A binder for this site on a GNAT family acetyltransferase from Turicibacter has to solve a problem of mixed chemistry. The target's helices display phenylalanines and leucines that are costly to leave in water, but among and around them lie glutamates, a lysine and loops with exposed backbone. Covering the greasy surface risks burying those polar groups without partners.

The target sequence: MKLKIRKMSELDAFKILFWQYSPPYDWYNLEGCEECLEELLYDEYYSVLNQKEQLIGFFCFGQSAQVSAGKMEGFYRDHEYLDIGLGMNPLLCGKGHGASFVQVGMAYAKNHFKAKKLRLTVADFNQRALKTYQKVGFKEIGEFNSQNIKFKVMSYED

The starting design, a 66-residue minibinder: SVSQEEVMEFLEGLIKFFKQNPELWEKFKDQVGVIIKYLLKNGFDIEKFKEAAKETFGIDIDELKQ

Folding the sequences together gives this model.
Amino acid sequence: MKLKIRKMSELDAFKILFWQYSPPYDWYNLEGCEECLEELLYDEYYSVLNQKEQLIGFFCFGQSAQVSAGKMEGFYRDHEYLDIGLGMNPLLCGKGHGASFVQVGMAYAKNHFKAKKLRLTVADFNQRALKTYQKVGFKEIGEFNSQNIKFKVMSYED
Amino acid sequence: SVSQEEVMEFLEGLIKFFKQNPELWEKFKDQVGVIIKYLLKNGFDIEKFKEAAKETFGIDIDELKQ
């Protein structure tokens, strides 16, 4: 799968802000708030497009990939790890492309950010993502709760 | 390079679209509002919003004007 990665554009951010996932993944729907749009535009967010210029997903890196409750519990204190977050276009979820998509983000983190160690945070109900991260080599290192949602923290080391 | 008349015509069309589609308004009103607020602050480029809306809703907002 040949994918293009670029810094988040205004047009891609507007499209992502409208994304709607099917339950239970609708929890990941973005809120229409100024901070949400500004995060997409000004933080380390990257659009992922296919060769037809269709937006298939995004990656984010660093603090934008962290969850506040996890930060308060100390899961992000080790700065040798780069936090990665990601989202796939809802129309493309569940079609067997998850592992390849995650691997593209991992390669980008290694090549662009020179990251040797990766970390991510995922809601426990997202079993599809959990299985995908395990498949590509992430291992669970802990968990925490926020607002009745359990989150798993996972890491990857080369 | 976008005139005040063009902005007002766009907003009137947008209002008309969501009055005809109240469930879409209830679902997306915050997203629409934040994007419009952003465009007003950073130079109004309604074509970017129209393209995102067409992709999201499958609807050409310009065809709703009277």

All structures and binding effects described here were computed, and none was measured. A script chose the mutations, and each variant was built on and compared with the template, meaning the best design up to that point. At the start, the binder's second helix lay across the target's F14, L17, F18 and L37, while its third helix reached L11, F14, K15 and F18.

The first variant was Y38->A. In the binder's second helix, Y38 hydrogen-bonded to the target's E10 and rested against its F14, L37 and L41. The mutation was predicted to impair binding severely, and the complex could no longer be modelled reliably. Alanine has neither a ring to cover the hydrophobic residues nor a hydroxyl for the glutamate, so it probably gave up both kinds of interaction.

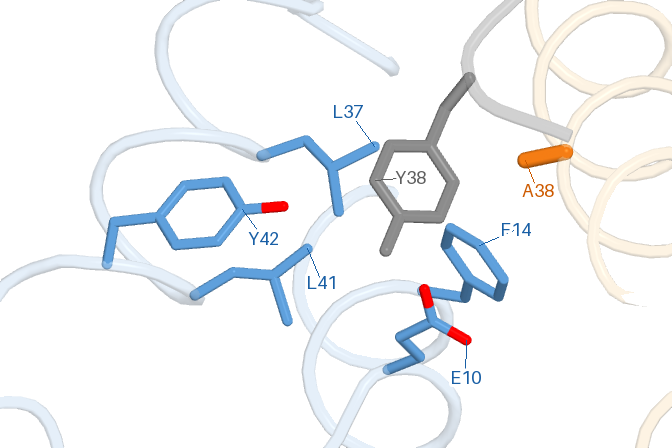
Y38->A beside the target's E10, F14, L37 and L41, with the old side chain in gray, the new one in orange and target residues in blue. Each close-up shows one of several predicted models, with close polar atoms joined by dashes; some don't hold up in repeat predictions, and the text doesn't count them.

Q31->H/I35->W changed two more positions on that helix. Q31 touched the target's L17, F18 and G32 and hydrogen-bonded to the backbone of its L30, while I35 sat against the target's F14, L17 and F18. This variant came out far behind in the prediction, with no dependable placement. Tryptophan may have been too bulky for the center of the interface, or histidine unable to reach the loop, but the two effects could not be separated.

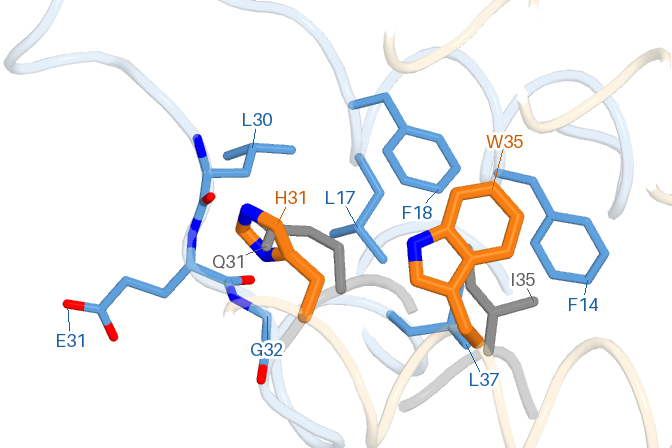
Q31->H/I35->W laid onto the template's pose, near the target's F14, L17, F18 and L30.

Q31->P/L39->V replaced the same glutamine along with L39, which touched the target's F14. The pair was expected to reduce affinity sharply, and no trustworthy pose emerged. Proline disrupts helices and cannot donate a hydrogen bond, while valine has less reach than leucine, so either could have been responsible.

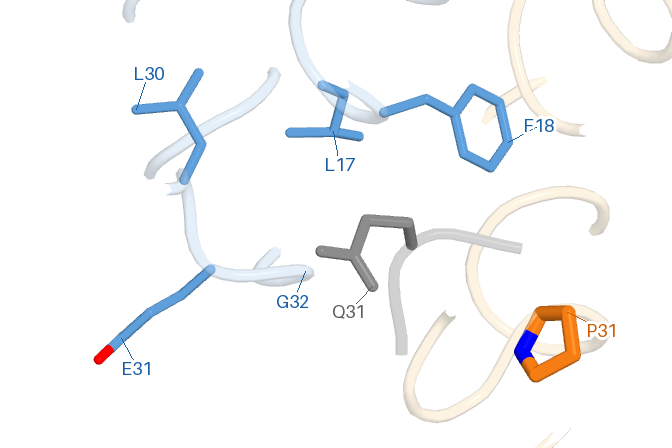
Q31->P laid onto the template's pose, by the target's L17, F18, L30 and G32.

Q31->Y changed only the glutamine that linked the target's L17 and F18 to the neighboring loop. Predicted binding stayed about the same, and the template was kept. Tyrosine preserved the original contacts, including the hydrogen bond to the target's L30 backbone, and also leaned on its L30 and E31. The position apparently had room for a large side chain with a polar tip, although the extra contact brought no clear benefit.

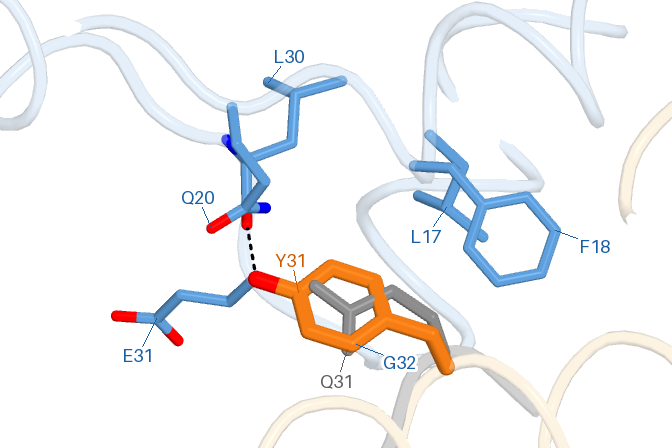
Q31->Y with the target's L17, F18, L30, E31 and G32.

In D30->T/A52->W, the old aspartate lay against the target's G32, and the old alanine, in the third helix, lay against the target's F14 and K15. The variant was predicted to bind worse. The binder adopted a different pose in which neither new residue kept a lasting hold on the target. Plausibly, tryptophan did not fit where alanine had, though the threonine may have contributed.

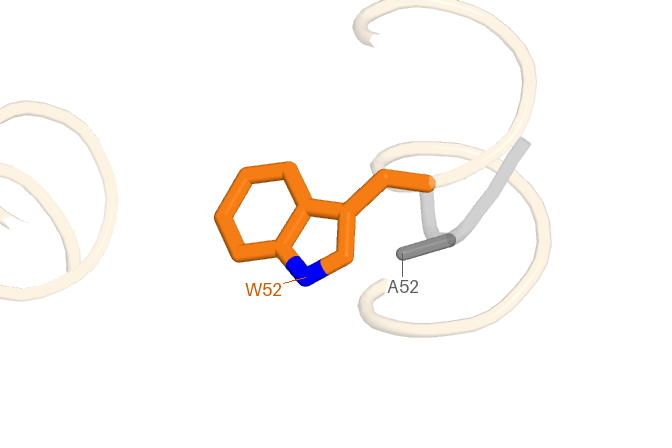
A52->W, with the old binder laid onto the new pose and no target residue near enough to draw.

Y38->A/T56->F combined removal of the tyrosine that spanned the target's E10, F14, L37 and L41 with replacement of T56, a third-helix neighbor of the target's F18. Predicted affinity fell steeply, and the binder's position was uncertain. Y38->A had done as much alone, so this showed only that a ring at position 56 did not compensate.

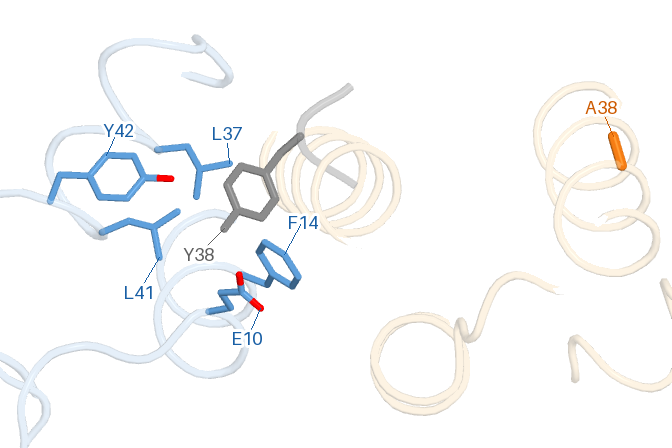
Y38->A laid onto the template's pose, facing the target's E10, F14, L37 and L41.

Next came F28->W/I35->M. F28, in the second helix, touched the target's F18 and Q20, and I35 touched its F14, L17 and F18. Together the mutations were predicted to impair binding greatly, leaving no convincing model of the complex. Both retained hydrophobic character, which suggested that shape mattered too: the larger ring might have crowded the target, or flexible methionine might have filled isoleucine's place poorly.

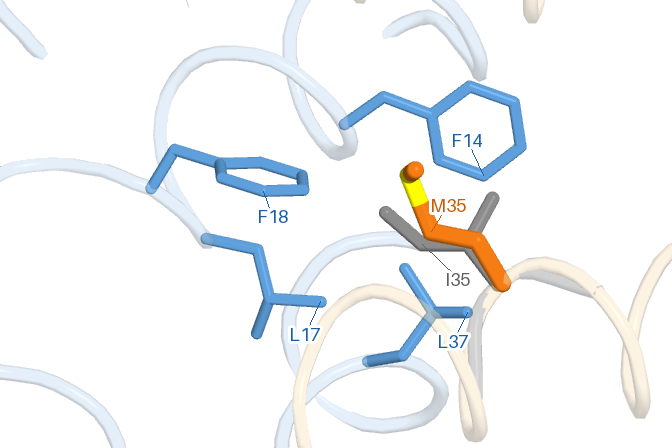
I35->M among the target's F14, L17, F18 and L37.

Y38->H put a different ring in place of the tyrosine that bonded to the target's E10 and covered its F14, L37 and L41. It came out far behind in the prediction and yielded no reliable pose. Histidine is aromatic and can form hydrogen bonds, but it is shorter and more polar, and probably could not serve the glutamate and the hydrophobic patch at once.

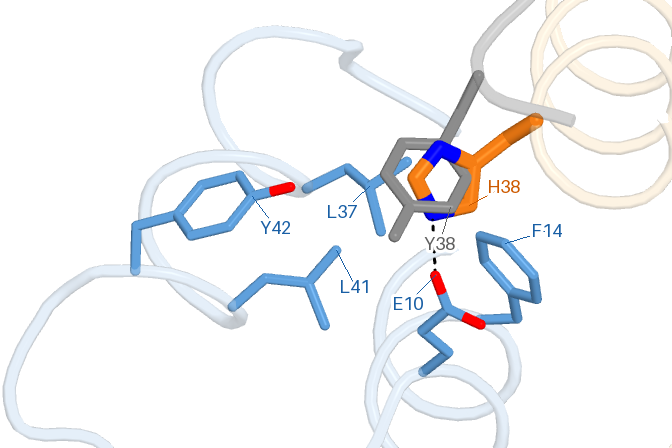
Y38->H next to the target's E10, F14, L37 and L41.

A52->Y replaced just the small residue facing the target's F14 and K15. The variant was predicted to bind much worse, and its placement could not be trusted. Along with the earlier tryptophan, this suggested that the third helix approached the target too closely here to accommodate a large ring.

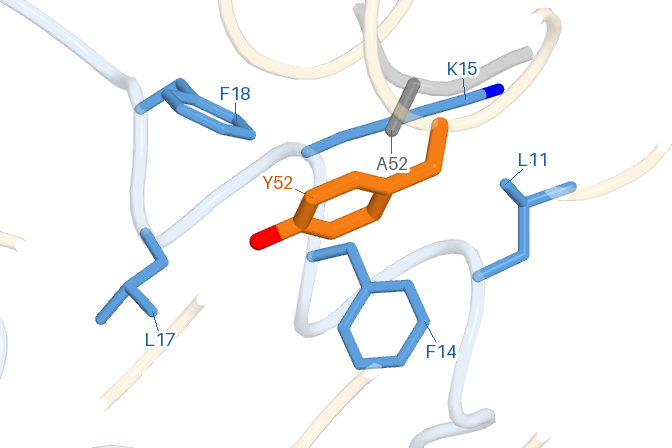
A52->Y laid onto the template's pose, near the target's L11, F14, K15 and F18.

F28->H altered the residue lying against the target's F18 and Q20. This mutation was expected to enhance affinity greatly, and the variant became the template. Histidine touched the same residues, but contacts shifted elsewhere. The binder's V2 now met the target's L11 and E10, hydrogen-bonding to the latter through the binder's backbone. Meanwhile, the binder's K48 lost its salt bridge to the target's E10 and its contact with F14, and the binder's D30 left the target's G32. A smaller, polar ring may suit a spot between phenylalanine and glutamine, but the local contacts did not explain the size of the gain.

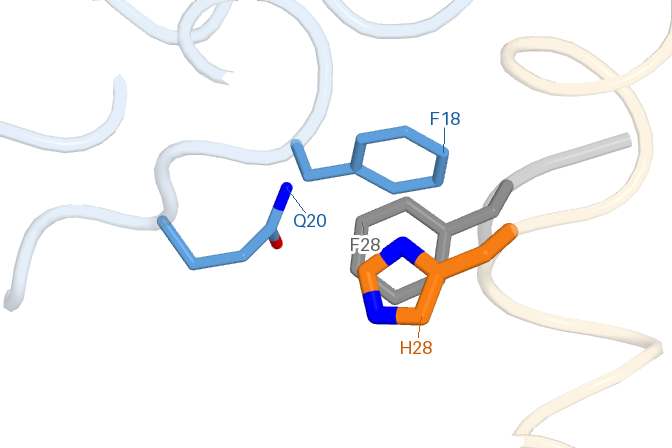
F28->H beside the target's F18 and Q20.

V2->A/Q31->R trimmed that newly engaged valine near the N-terminus and replaced Q31, which in this template touched the target's L17 and F18 and hydrogen-bonded to its E31. The variant was predicted to bind better, and both mutations were carried forward. A2 kept the backbone bond to the target's E10 and the contact with its L11. R31 hydrogen-bonded to the backbone of the target's L17 and L30 while lying along its L17, F18 and G32, and the binder's K27 gained a hydrogen bond to the target's Q20. Arginine's long stem and donor-rich tip seem well suited to hydrophobic surface bordered by carbonyls, though neither mutation was tested alone.

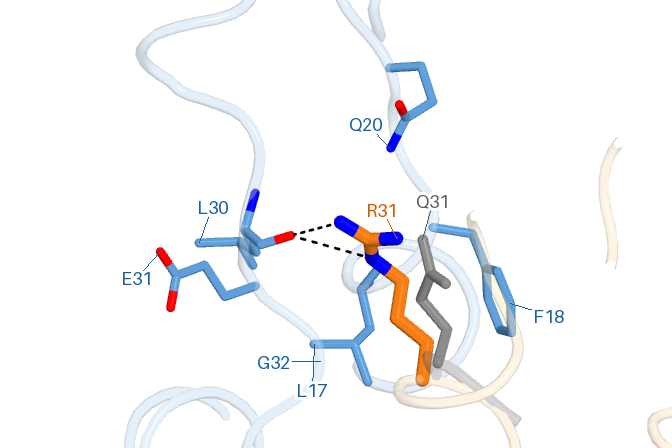
Q31->R with the target's L17, F18, L30 and G32.

H28->F restored the original ring opposite the target's F18 and Q20, where histidine had been resting. In the prediction it fell far behind. Phenylalanine touched the same neighbors, but the binder's A2 lost the target's E10 and L11, and its E6 also left L11. In exchange, the third helix returned, with K48 on the target's E10 and F14 and E51 on its L11. Position 28 thus seemed to influence which part of the binder engaged that end of the site.

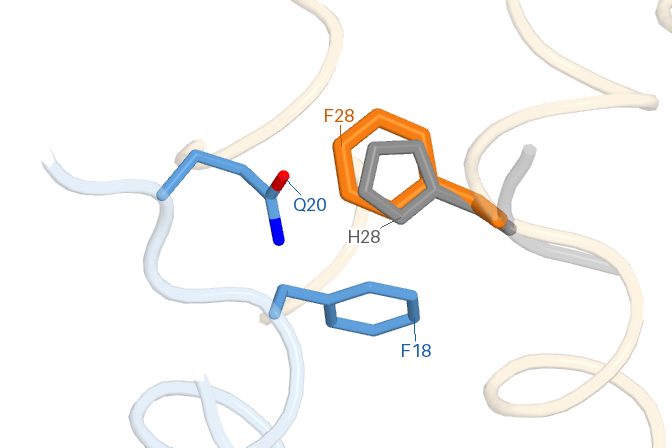
H28->F beside the target's F18 and Q20.

E51->Q removed a charge from a third-helix residue that no longer made consistent contact with the target. It was expected to leave affinity essentially unchanged and was not adopted. Glutamine stayed clear of the target as well, which probably explained the indifference.

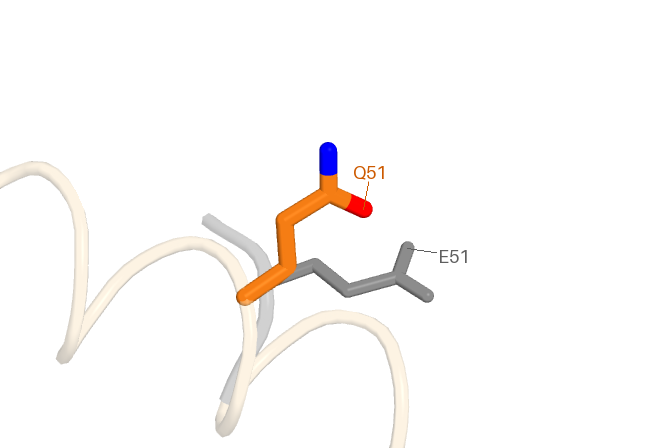
E51->Q, with no target residue near enough to draw.

H28->F/I36->L again replaced the histidine next to the target's F18 and Q20, this time with a second-helix residue that lay outside the interface. The variant was predicted to bind far worse. L36 did not engage the target, and the binder's K48 and E51 again took over from its A2 and E6. Since H28->F alone produced the same pattern, it was the likely cause.

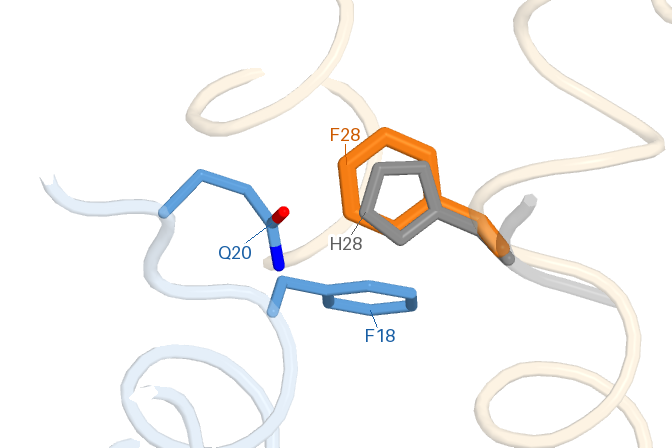
H28->F from the double mutant, with the target's F18 and Q20.

V32->W enlarged a second-helix residue that sat against the target's F18. The mutation was predicted to impair binding. Despite its size, tryptophan only grazed that ring, although the binder's own F18 came into contact with it. Compact valine probably fitted a space that the larger side chain could not use.

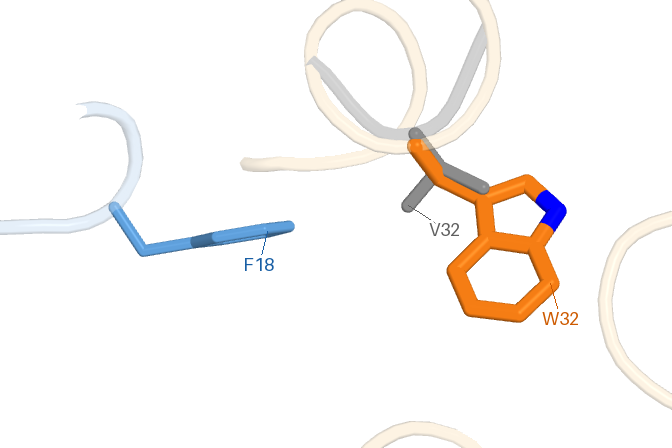
V32->W near the target's F18.

W25->L/G33->I changed two second-helix residues, neither of which regularly touched the target. The pair came out ahead in the prediction and gave the new template. L25 and I33 also stayed off the target. Elsewhere, the binder's F18 gained contact with the target's F18, and the binder's K37 lay less closely against the target's E34. Replacing glycine may have steadied the helix, or the binder may have repacked internally, but the contacts offered no clear explanation and neither mutation could be credited alone.

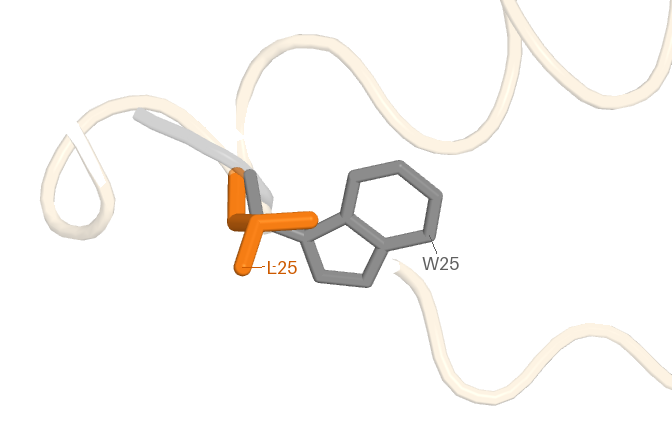
W25->L, with no target residue near enough to draw.

V34->F/Y38->L moved the aromatic ring one helical turn. V34 had nestled against the target's C33, E34 and L37, and Y38 still spanned its E10, F14, L37 and L41. This was expected to reduce affinity drastically, and no credible pose was found. Leucine cannot hydrogen-bond to glutamate, in keeping with the earlier losses at position 38, though phenylalanine might also have been too large for valine's place.

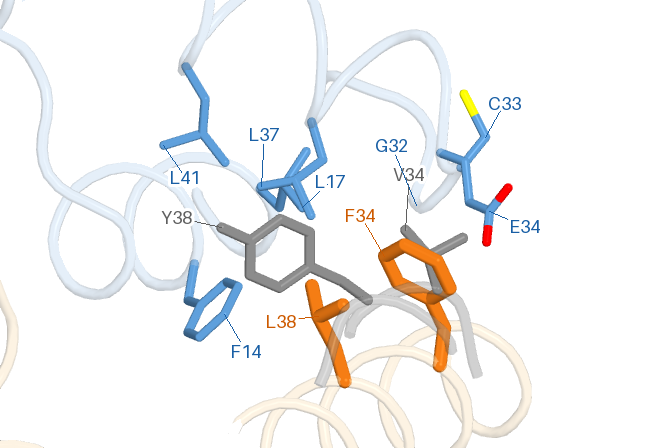
V34->F/Y38->L with the target's F14, C33, E34, L37 and L41.

E6->K reversed the charge of a first-helix residue touching the target's L11. The prediction put it level with the template, which stayed in place. Lysine touched the same leucine, suggesting that the contact relied on the side chain's carbon stem rather than its charge.

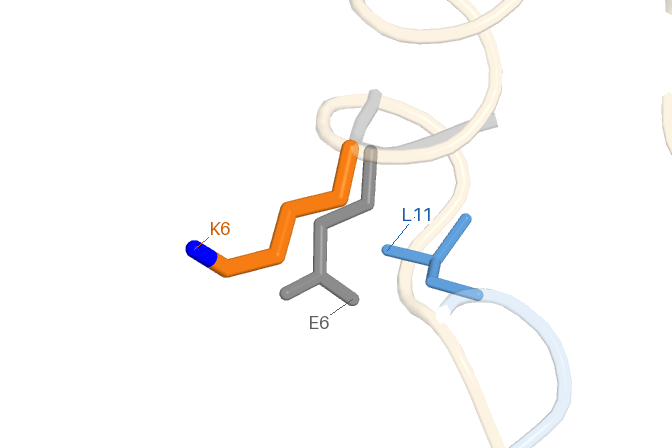
E6->K beside the target's L11.

L14->W/R31->I replaced a first-helix leucine lying against the target's F18 and the arginine bonded to the backbone of the target's L17 and L30. The variant was predicted to bind much worse. W14 still touched the target's F18, and I31 its L17 and F18, but the arginine's hydrogen bonds and its contact with the target's G32 were gone. The binder's F18, K27 and D30 also lost their links to the target's F18, Q20 and G32, respectively. Leaving the backbone carbonyls unpartnered was a likely cost, although crowding by tryptophan could not be excluded.

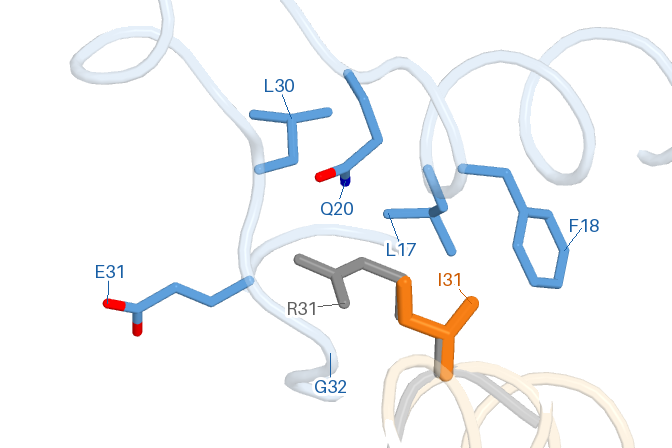
R31->I with the target's L17, F18, L30 and G32.

The best design overall carried V2->A/W25->L/F28->H/Q31->R/G33->I. It was predicted to bind far better than the starting design, with a confidently modelled interface made by the N-terminus and the first two helices.

The final sequence: SASQEEVMEFLEGLIKFFKQNPELLEKHKDRVIVIIKYLLKNGFDIEKFKEAAKETFGIDIDELKQ

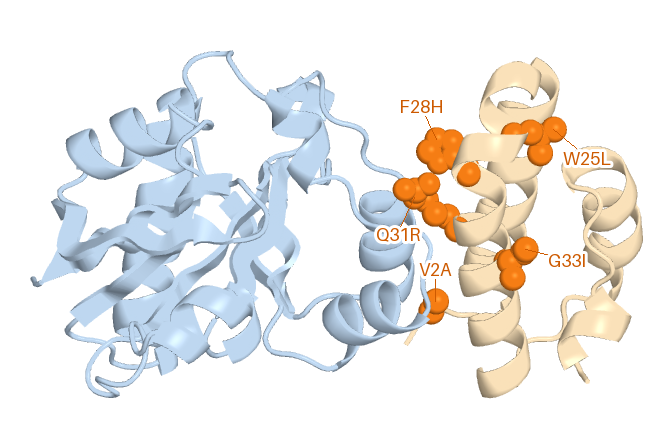
The final complex, with the target in pale blue, the binder in pale orange and side chains that differ from the start as orange spheres.

For this target, the predictions favored a closely fitted hydrophobic center with polar partners at its edges. Binder position 38 called for tyrosine, which covered the target's F14, L37 and L41 while bonding to its E10. Position 28, beside the target's F18 and Q20, did much better with histidine than phenylalanine. Position 31 suited a long side chain able to donate hydrogen bonds to the target's backbone, with arginine in the best design. The binder's aliphatic V32, V34, I35 and L39 filled out the center, though only V32 was varied alone. Around them, the binder's first helix met the target's L11, F14 and F18, its A2 backbone and K27 bonded to the target's E10 and Q20, and its K37 paired with the target's E34.

The predictions argued against shrinking Y38, restoring F28 or placing large rings at binder positions 32 and 52. Less certainly, because those mutations came in pairs, they also disfavored replacing I35 or stripping position 31 of its hydrogen-bond donors.